Designing a minibinder for the small subunit of exodeoxyribonuclease 7

The surface this binder covers is a long, mostly helical face of the exodeoxyribonuclease 7 small subunit from Rhodothermales. Leucines and other nonpolar side chains run along it, with acidic residues at its edges. The binder, a chain of 76 residues, lays its second helix against this face.

Target sequence: MDYTPIPSDDHLSFEAALTRLQEIVQHLEDDRLDLEASILAYEEGLKLARYCLEQLRTAELRIQQLSLDGEGNPESPD

Starting binder: SMTTDEALEELAEQLEEVEEAIEEAIERGESLQRIARLMMSLVLYQARRAILELKREVEELAEEAEEENGEEEENN

This is the structural model for those sequences.
């Protein structure tokens, strides 16, 4: 089996990352990959999901800053 | 809004479905590799769903912020 992680572009748009994540899910369900390739695809899927969440978190923080500029509301704790 | 009890019940149902799928695969003689792929697929599927739900929430926050801030303040 010759599956490799995303080979072409290191920079993915948010929408492309979601599409790729769905493709990986389908590949795992179709059982076309051997175990080693499946683990690599899974690891890629996790990286894509993390990337998407980070993009959304950044957008959320910027939106919250806009909402706070009028009042200076305290930060959310970690 | 979902309560803690509702969240635990939903998790229990998801785990039971996974357990049933594994049991059926073993009865049919399917390989552990196929079962592992099914589990990996499920994790990624749930992650994608969570991302889509969060995207909707962020979009709603953006709309609310635009209404509240009056995004046309460059006229000042």

All structures and changes in binding described here come from computation, and none has been measured. Each step mutates the baseline, meaning the best design so far, and is compared with it. Mutations are always in the binder, and residues of the target are identified as such.

1. What's the likely effect of I51→F/V58→F? Prediction: likely a large loss in binding. In the baseline, I51 nestles among the target's F14, A49, C52 and L53, while V58 only grazes the target farther along the helix. The variant cannot be placed on the target with confidence. A rigid aromatic ring may be too much for the space that isoleucine fills, although either phenylalanine could be responsible.

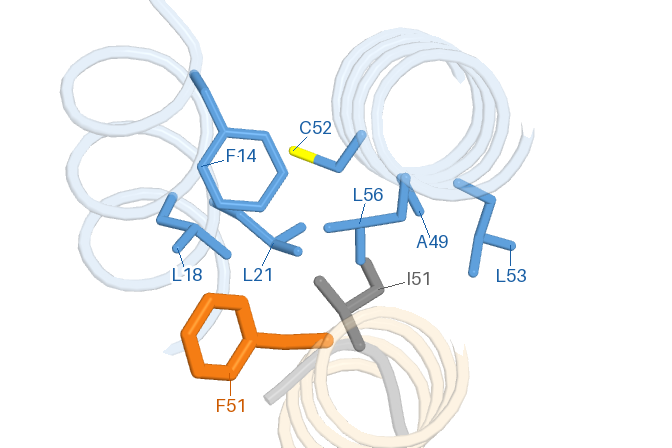
I51→F, with the variant laid onto the earlier pose, shows the old side chain in gray, the new one in orange and target residues, including F14, A49, C52 and L53, in blue. Each close-up shows one of several predicted models, with close polar atoms joined by dashes; a bond that most other predictions lack is treated as absent in the text.

2. Gain, loss or no change from Q33→M/L44→M? Prediction: a large loss. Q33 lies at the fringe, brushing the target's L35, whereas L44 sits centrally against the target's L21, Y42, G45 and L46. No reliable complex emerges for the variant. Methionine is nonpolar too, but it is longer and more flexible than leucine and may fit that hollow poorly. The pair does not separate this from an effect at position 33.

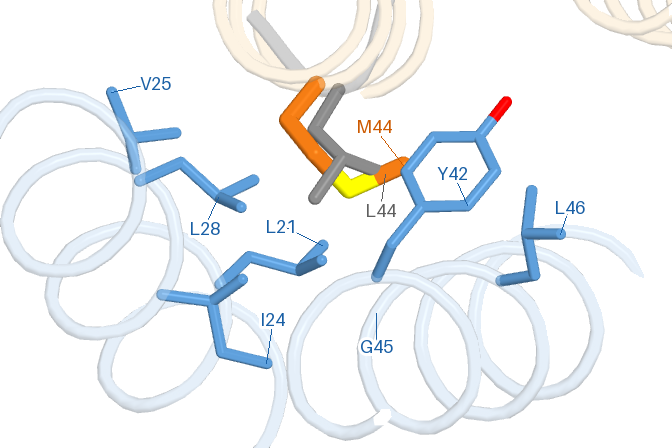
L44→M is shown with the target's L21, V25, Y42, G45 and L46.

3. If the L44→F variant were made, would it lose grip on the target? Prediction: yes, its grip would loosen greatly. This time position 44 changes alone, and the binding arrangement again becomes uncertain. The target's G45 has no side chain, which leaves a recess between its larger neighbors. Leucine appears to match that recess in a way a broad, flat ring cannot.

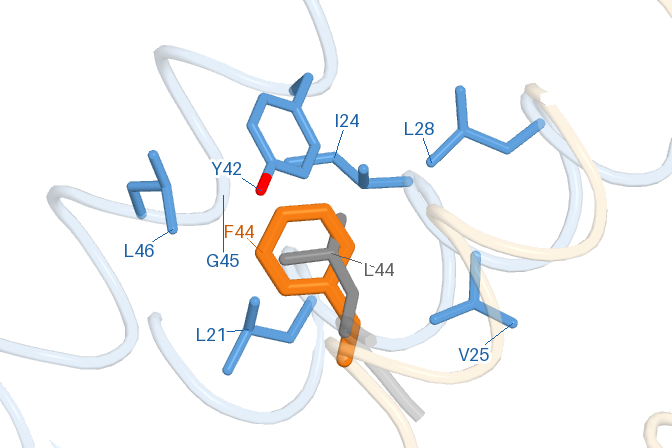
L44→F is shown near the target's L21, Y42, G45 and L46.

4. Is the A65→F variant worth synthesizing if the goal is tighter binding? Prediction: probably not, as binding looks unchanged. A65, toward the far end of the second helix, scarcely reaches the target's I63 and S67. Phenylalanine rests against both and against the target's L66, and the binder's L61 now meets the target's I63 as well. Extra contact this far out seems to add little, and the baseline keeps alanine.

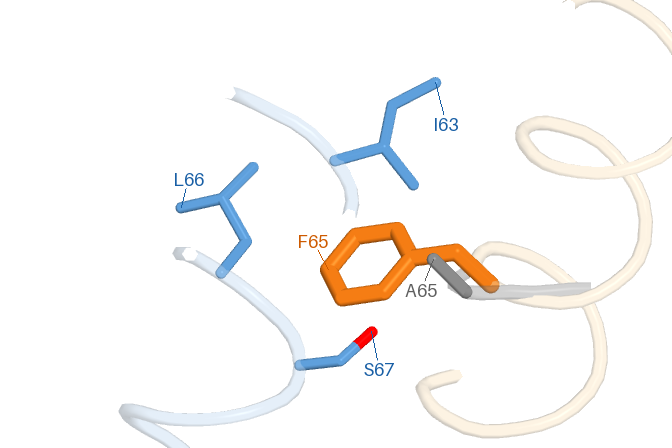
A65→F is shown with the target's I63, L66 and S67.

5. What's the likely effect of A47→L/V58→S? Prediction: likely a loss in binding. A47 makes only glancing contact with the target's A49. Leucine instead lies against the target's L18 and C52, and the binder as a whole sits differently. Serine at 58 retains just a light touch on the target's I63. The larger residue may push the helix into a poorer position, or the loss of valine may let it slip.

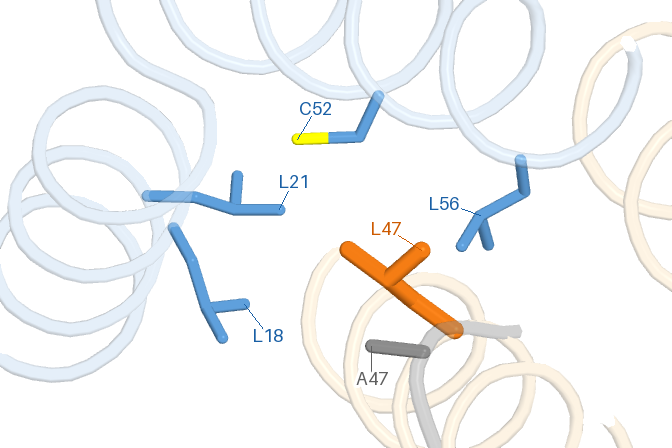
A47→L, with the old binder laid onto the new pose, is shown near the target's L18, L21, C52 and L56.

6. Gain, loss or no change from K55→S? Prediction: a loss. K55 lies against the target's F14 and L56, and its positive tip forms a salt bridge with the target's E15. Serine still touches the nonpolar residues but cannot make the bridge. The binder's L61 also shifts from the target's E60 to I63. Lysine's charge, its long hydrocarbon stem or both probably earn it its place.

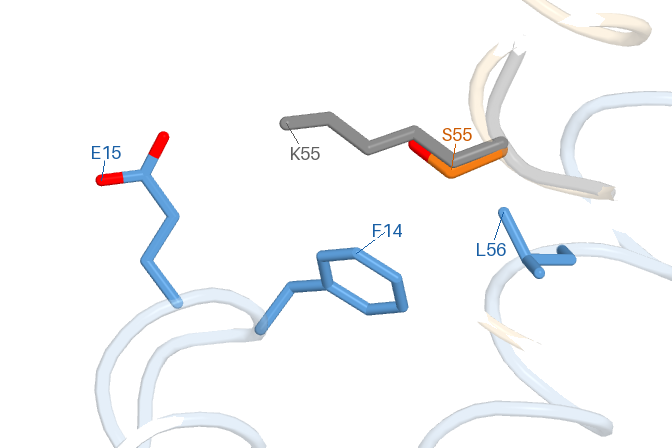
K55→S is shown with the target's F14, E15 and L56.

7. If the M40→S/S41→G variant were made, would it lose grip on the target? Prediction: yes, its grip would loosen sharply. M40 leans on the target's S38 and Y42, and S41 hydrogen-bonds to the target's E29. The variant has no dependable position on the target. Together these mutations remove nonpolar bulk and the hydroxyl at 41, and glycine tends to destabilize a helix. Any of these could contribute.

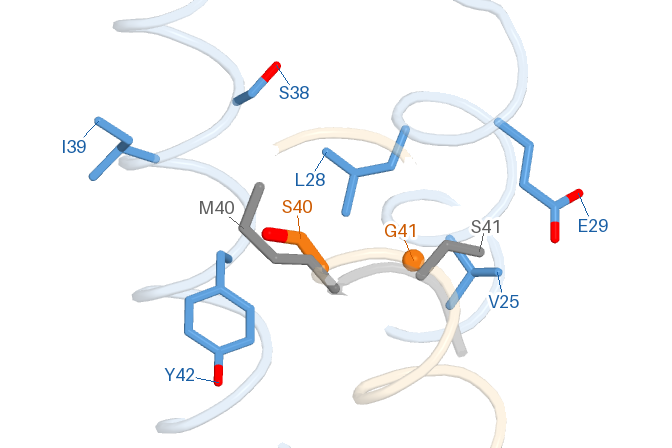
M40→S/S41→G is shown with the target's E29, S38, I39 and Y42.

8. Is the L44→Y variant worth synthesizing for tighter binding? Prediction: no, it probably binds far worse. As with phenylalanine, leucine's fit against the target's L21, Y42, G45 and L46 gives way to a complex that cannot be modelled confidently. Tyrosine brings a hydroxyl that would be costly to bury, but size and shape better explain why both aromatic residues fare badly.

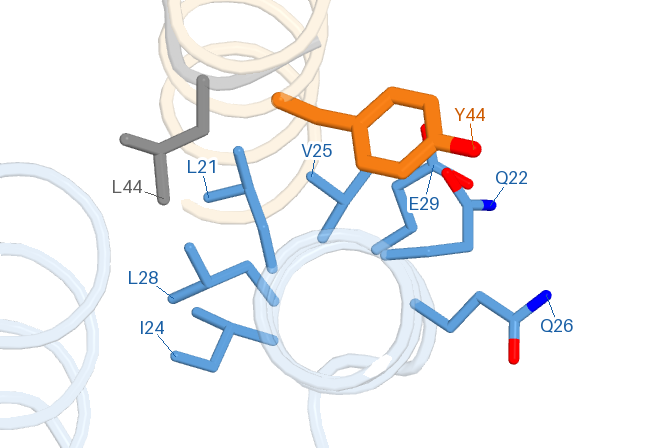
L44→Y, with the variant laid onto the earlier pose, is shown near the target's L21, I24, V25, L28 and E29.

9. What's the likely effect of A47→E? Prediction: likely a large gain in binding. Where alanine hardly reaches the target's A49, glutamate lies against it. No new salt bridge or hydrogen bond to the target appears, so the contacts do not account for a gain this large. One possibility is that the side chain's stem covers A49 while its charge stays in water, favoring this placement of the helix. E47 joins the baseline.

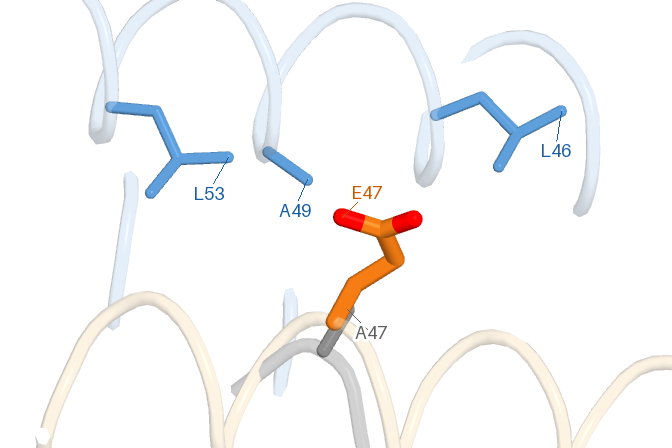
A47→E is shown with the target's L46, A49 and L53.

10. Gain, loss or no change from Q33→E/Y45→R? Prediction: no real change. Position 33 rests on the target's L35 with either residue. Y45 lies on the target's V25 and E29 and hydrogen-bonds to E29, while arginine keeps the V25 contact and forms a salt bridge with E29. The binder's S41 gains a hydrogen bond to that same glutamate, but its R48 loses contact with the target's L21. These exchanges may roughly cancel, and neither mutation is kept.

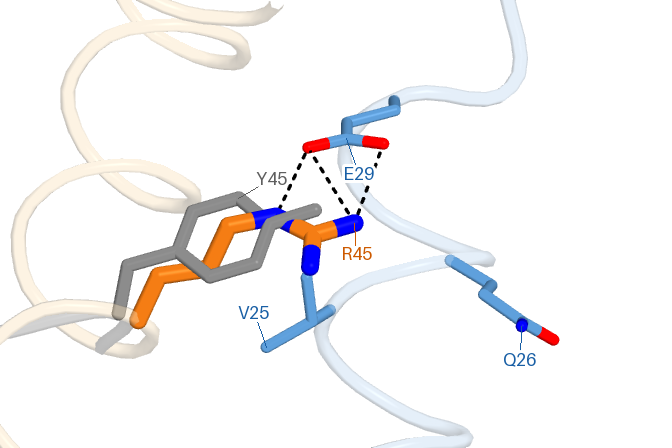
Y45→R is shown with the target's V25, Q26 and E29.

11. If the Y45→K/R48→I variant were made, would it lose grip on the target? Prediction: no, its grip would tighten. Lysine, like arginine, covers the target's V25 and pairs with E29, and the binder's S41 again hydrogen-bonds to E29. Isoleucine takes over the contacts of R48 with the target's L21 and Q22, while the binder's I51 loses touch with the target's L18. An uncharged, nonpolar side chain plausibly suits the spot beside L21, though the credit cannot be divided between the mutations. Both enter the baseline.

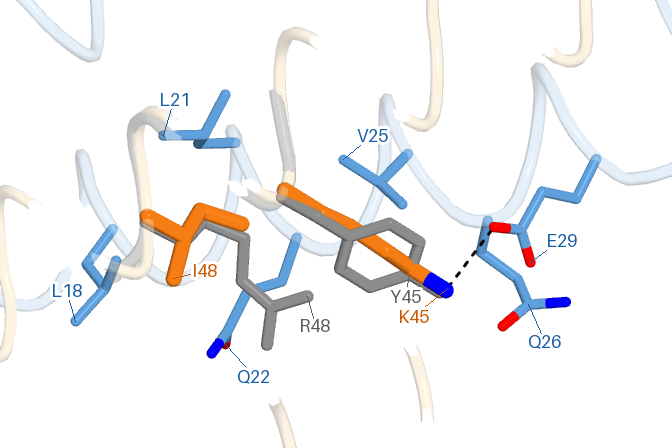
Y45→K/R48→I is shown with the target's L21, Q22, V25 and E29.

12. Is the L61→N variant worth synthesizing for tighter binding? Prediction: probably not, since binding looks about the same. L61 rests on the target's E60, whereas the polar asparagine only skims E60 and I63. Giving up this contact costs little, which fits step 4 in suggesting that the far end of the helix bears little load. Leucine stays.

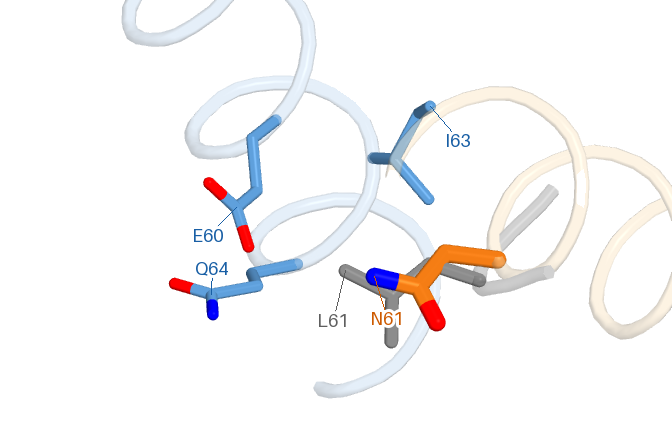
L61→N is shown with the target's E60, I63 and Q64.

13. What's the likely effect of L15→A/I48→R? Prediction: likely a loss in binding. Position 15, in the binder's first helix, has no consistent contact with the target before or after. Arginine at 48 touches the target's L21 and Q22 just as isoleucine does, and the binder's I51 regains the target's L18, so the contacts alone do not explain the decline. The result agrees with a preference for isoleucine at 48, but trimming L15 could also weaken the binder's own fold.

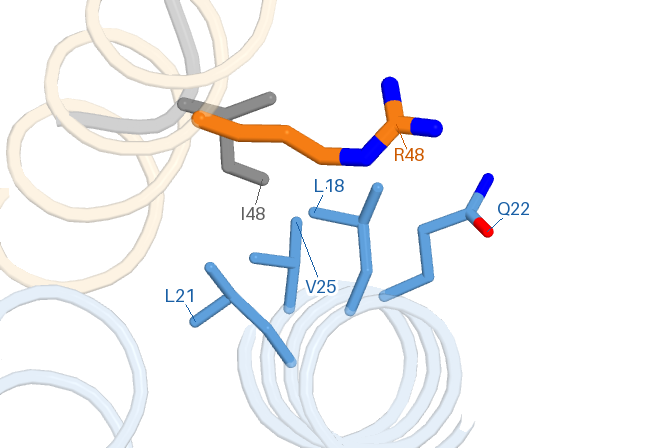
I48→R is shown with the target's L18, L21, Q22 and V25.

14. Gain, loss or no change from R37→K? Prediction: essentially no change. In the current baseline, R37 lies against the target's S38. Lysine keeps that contact and adds a salt bridge to the target's D31 and a hydrogen bond to the backbone of its L33. The binder's R34 also comes to rest on D31. Polar contacts at a loop must compete with water, which may be why they bring no advantage. Arginine remains.

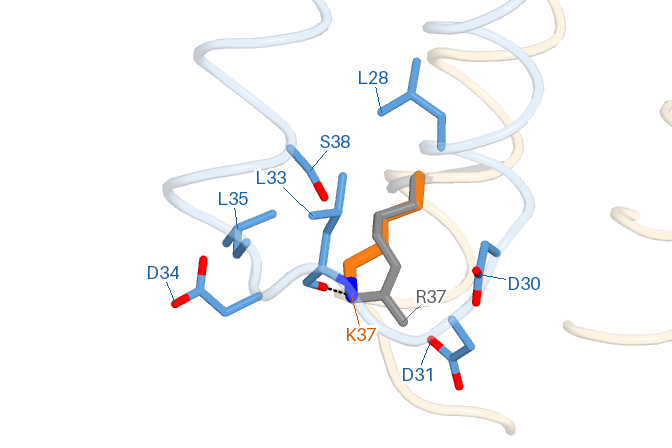
R37→K is shown with the target's D31, L33 and S38.

15. If the V43→Y/A50→F variant were made, would it lose grip on the target? Prediction: no, its grip stays about the same. Tyrosine lies on the target's Y42, as valine does, and phenylalanine turns a faint contact with the target's L53 into a firmer one. These positions flank the central strip and seem to have the room for rings that position 44 lacks. With no evident benefit, the pair is not carried forward.

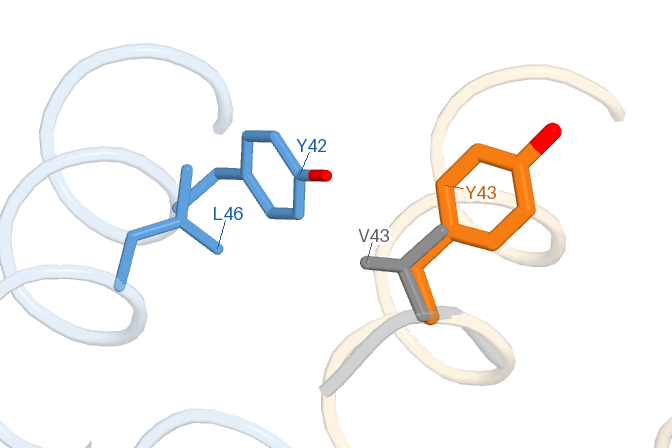
V43→Y is shown with the target's Y42 and L46.

16. Is the L54→K/L61→N variant worth synthesizing for tighter binding? Prediction: probably not, because binding hardly moves. Lysine preserves the contact of L54 with the target's L56 and adds a salt bridge to the target's E60, while asparagine at 61 again draws back from E60. Since L61→N alone makes little difference, the new bridge probably adds little too. The baseline stands.

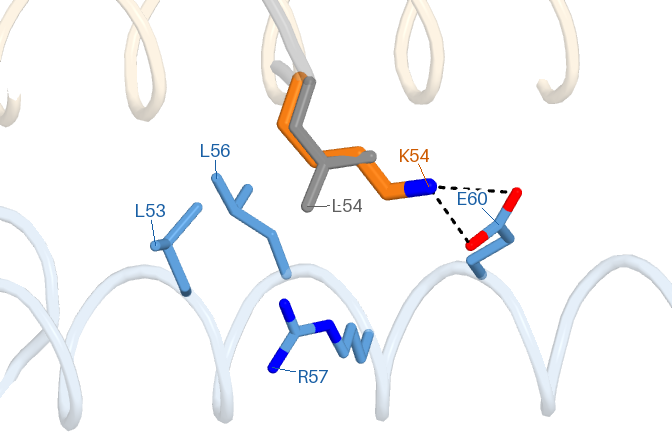
L54→K is shown with the target's L53, L56, R57 and E60.

17. What's the likely effect of L54→F? Prediction: likely no real change in binding. Phenylalanine keeps the contact with the target's L56 and spreads onto its R57 and E60, and the binder's I48 picks up the target's L18. Leucine, lysine and phenylalanine all reach L56, so that shared contact may be most of what the position offers. Leucine is retained.

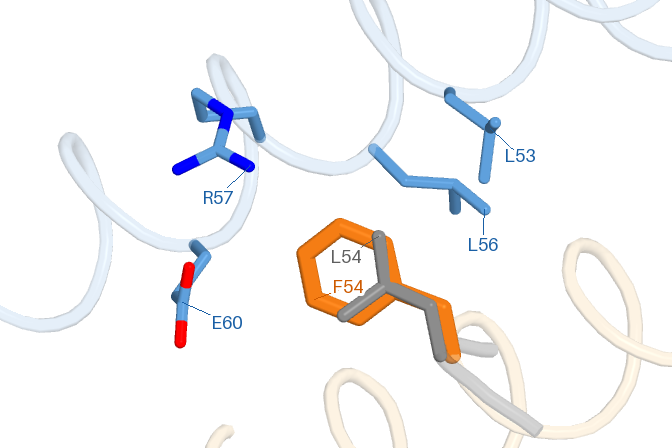
L54→F is shown with the target's L53, L56, R57 and E60.

The best design overall is the one from step 11, carrying Y45→K/A47→E/R48→I. It is predicted to bind far better than the starting binder, and its interface is modelled with confidence.

Final binder: SMTTDEALEELAEQLEEVEEAIEEAIERGESLQRIARLMMSLVLKQEIRAILELKREVEELAEEAEEENGEEEENN

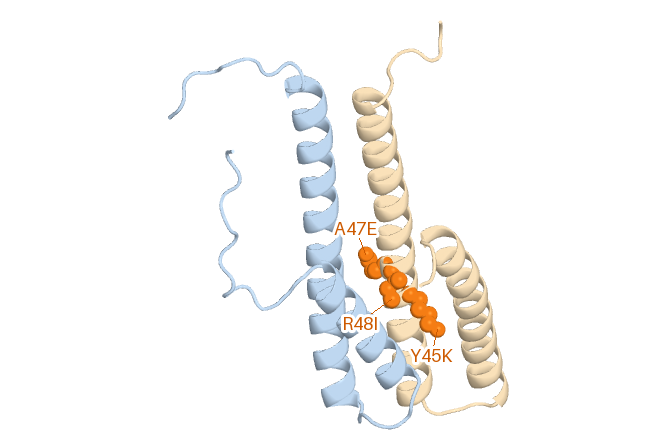
The final complex is shown with the target in pale blue, the binder in pale orange and the side chains that differ from the start as orange spheres.

What does this target want from a binder? The predictions favor a helix with closely fitted aliphatic side chains down the middle. The clearest case is leucine at 44, lying over the target's G45 among L21, V25, Y42 and L46. Isoleucine at 51, against the target's F14, A49, C52 and L53, and methionine at 40, against its L28, S38, I39 and Y42, extend the strip. Isoleucine at 48 covers the target's L21 and Q22. The evidence for these last three comes only from paired mutations.

Beside that strip, the predictions favor long, charged side chains: glutamate at 47 next to the target's A49, and lysine at 55 over its F14 and L56, although the salt bridge from K55 to the target's E15 is not seen in the final model. The target's E29 is met by serine at 41 and lysine at 45, neither tested alone.

The predictions argue against aromatic rings at 44 and against shortening 55 to serine. They also call for caution with rings at 51 and 58 together, with stripping down 40 and 41, and with leucine at 47 alongside serine at 58. Positions 37, 43, 50, 54, 61 and 65 tolerate the changes tried, but extra bulk or salt bridges there bring no predicted gain in binding.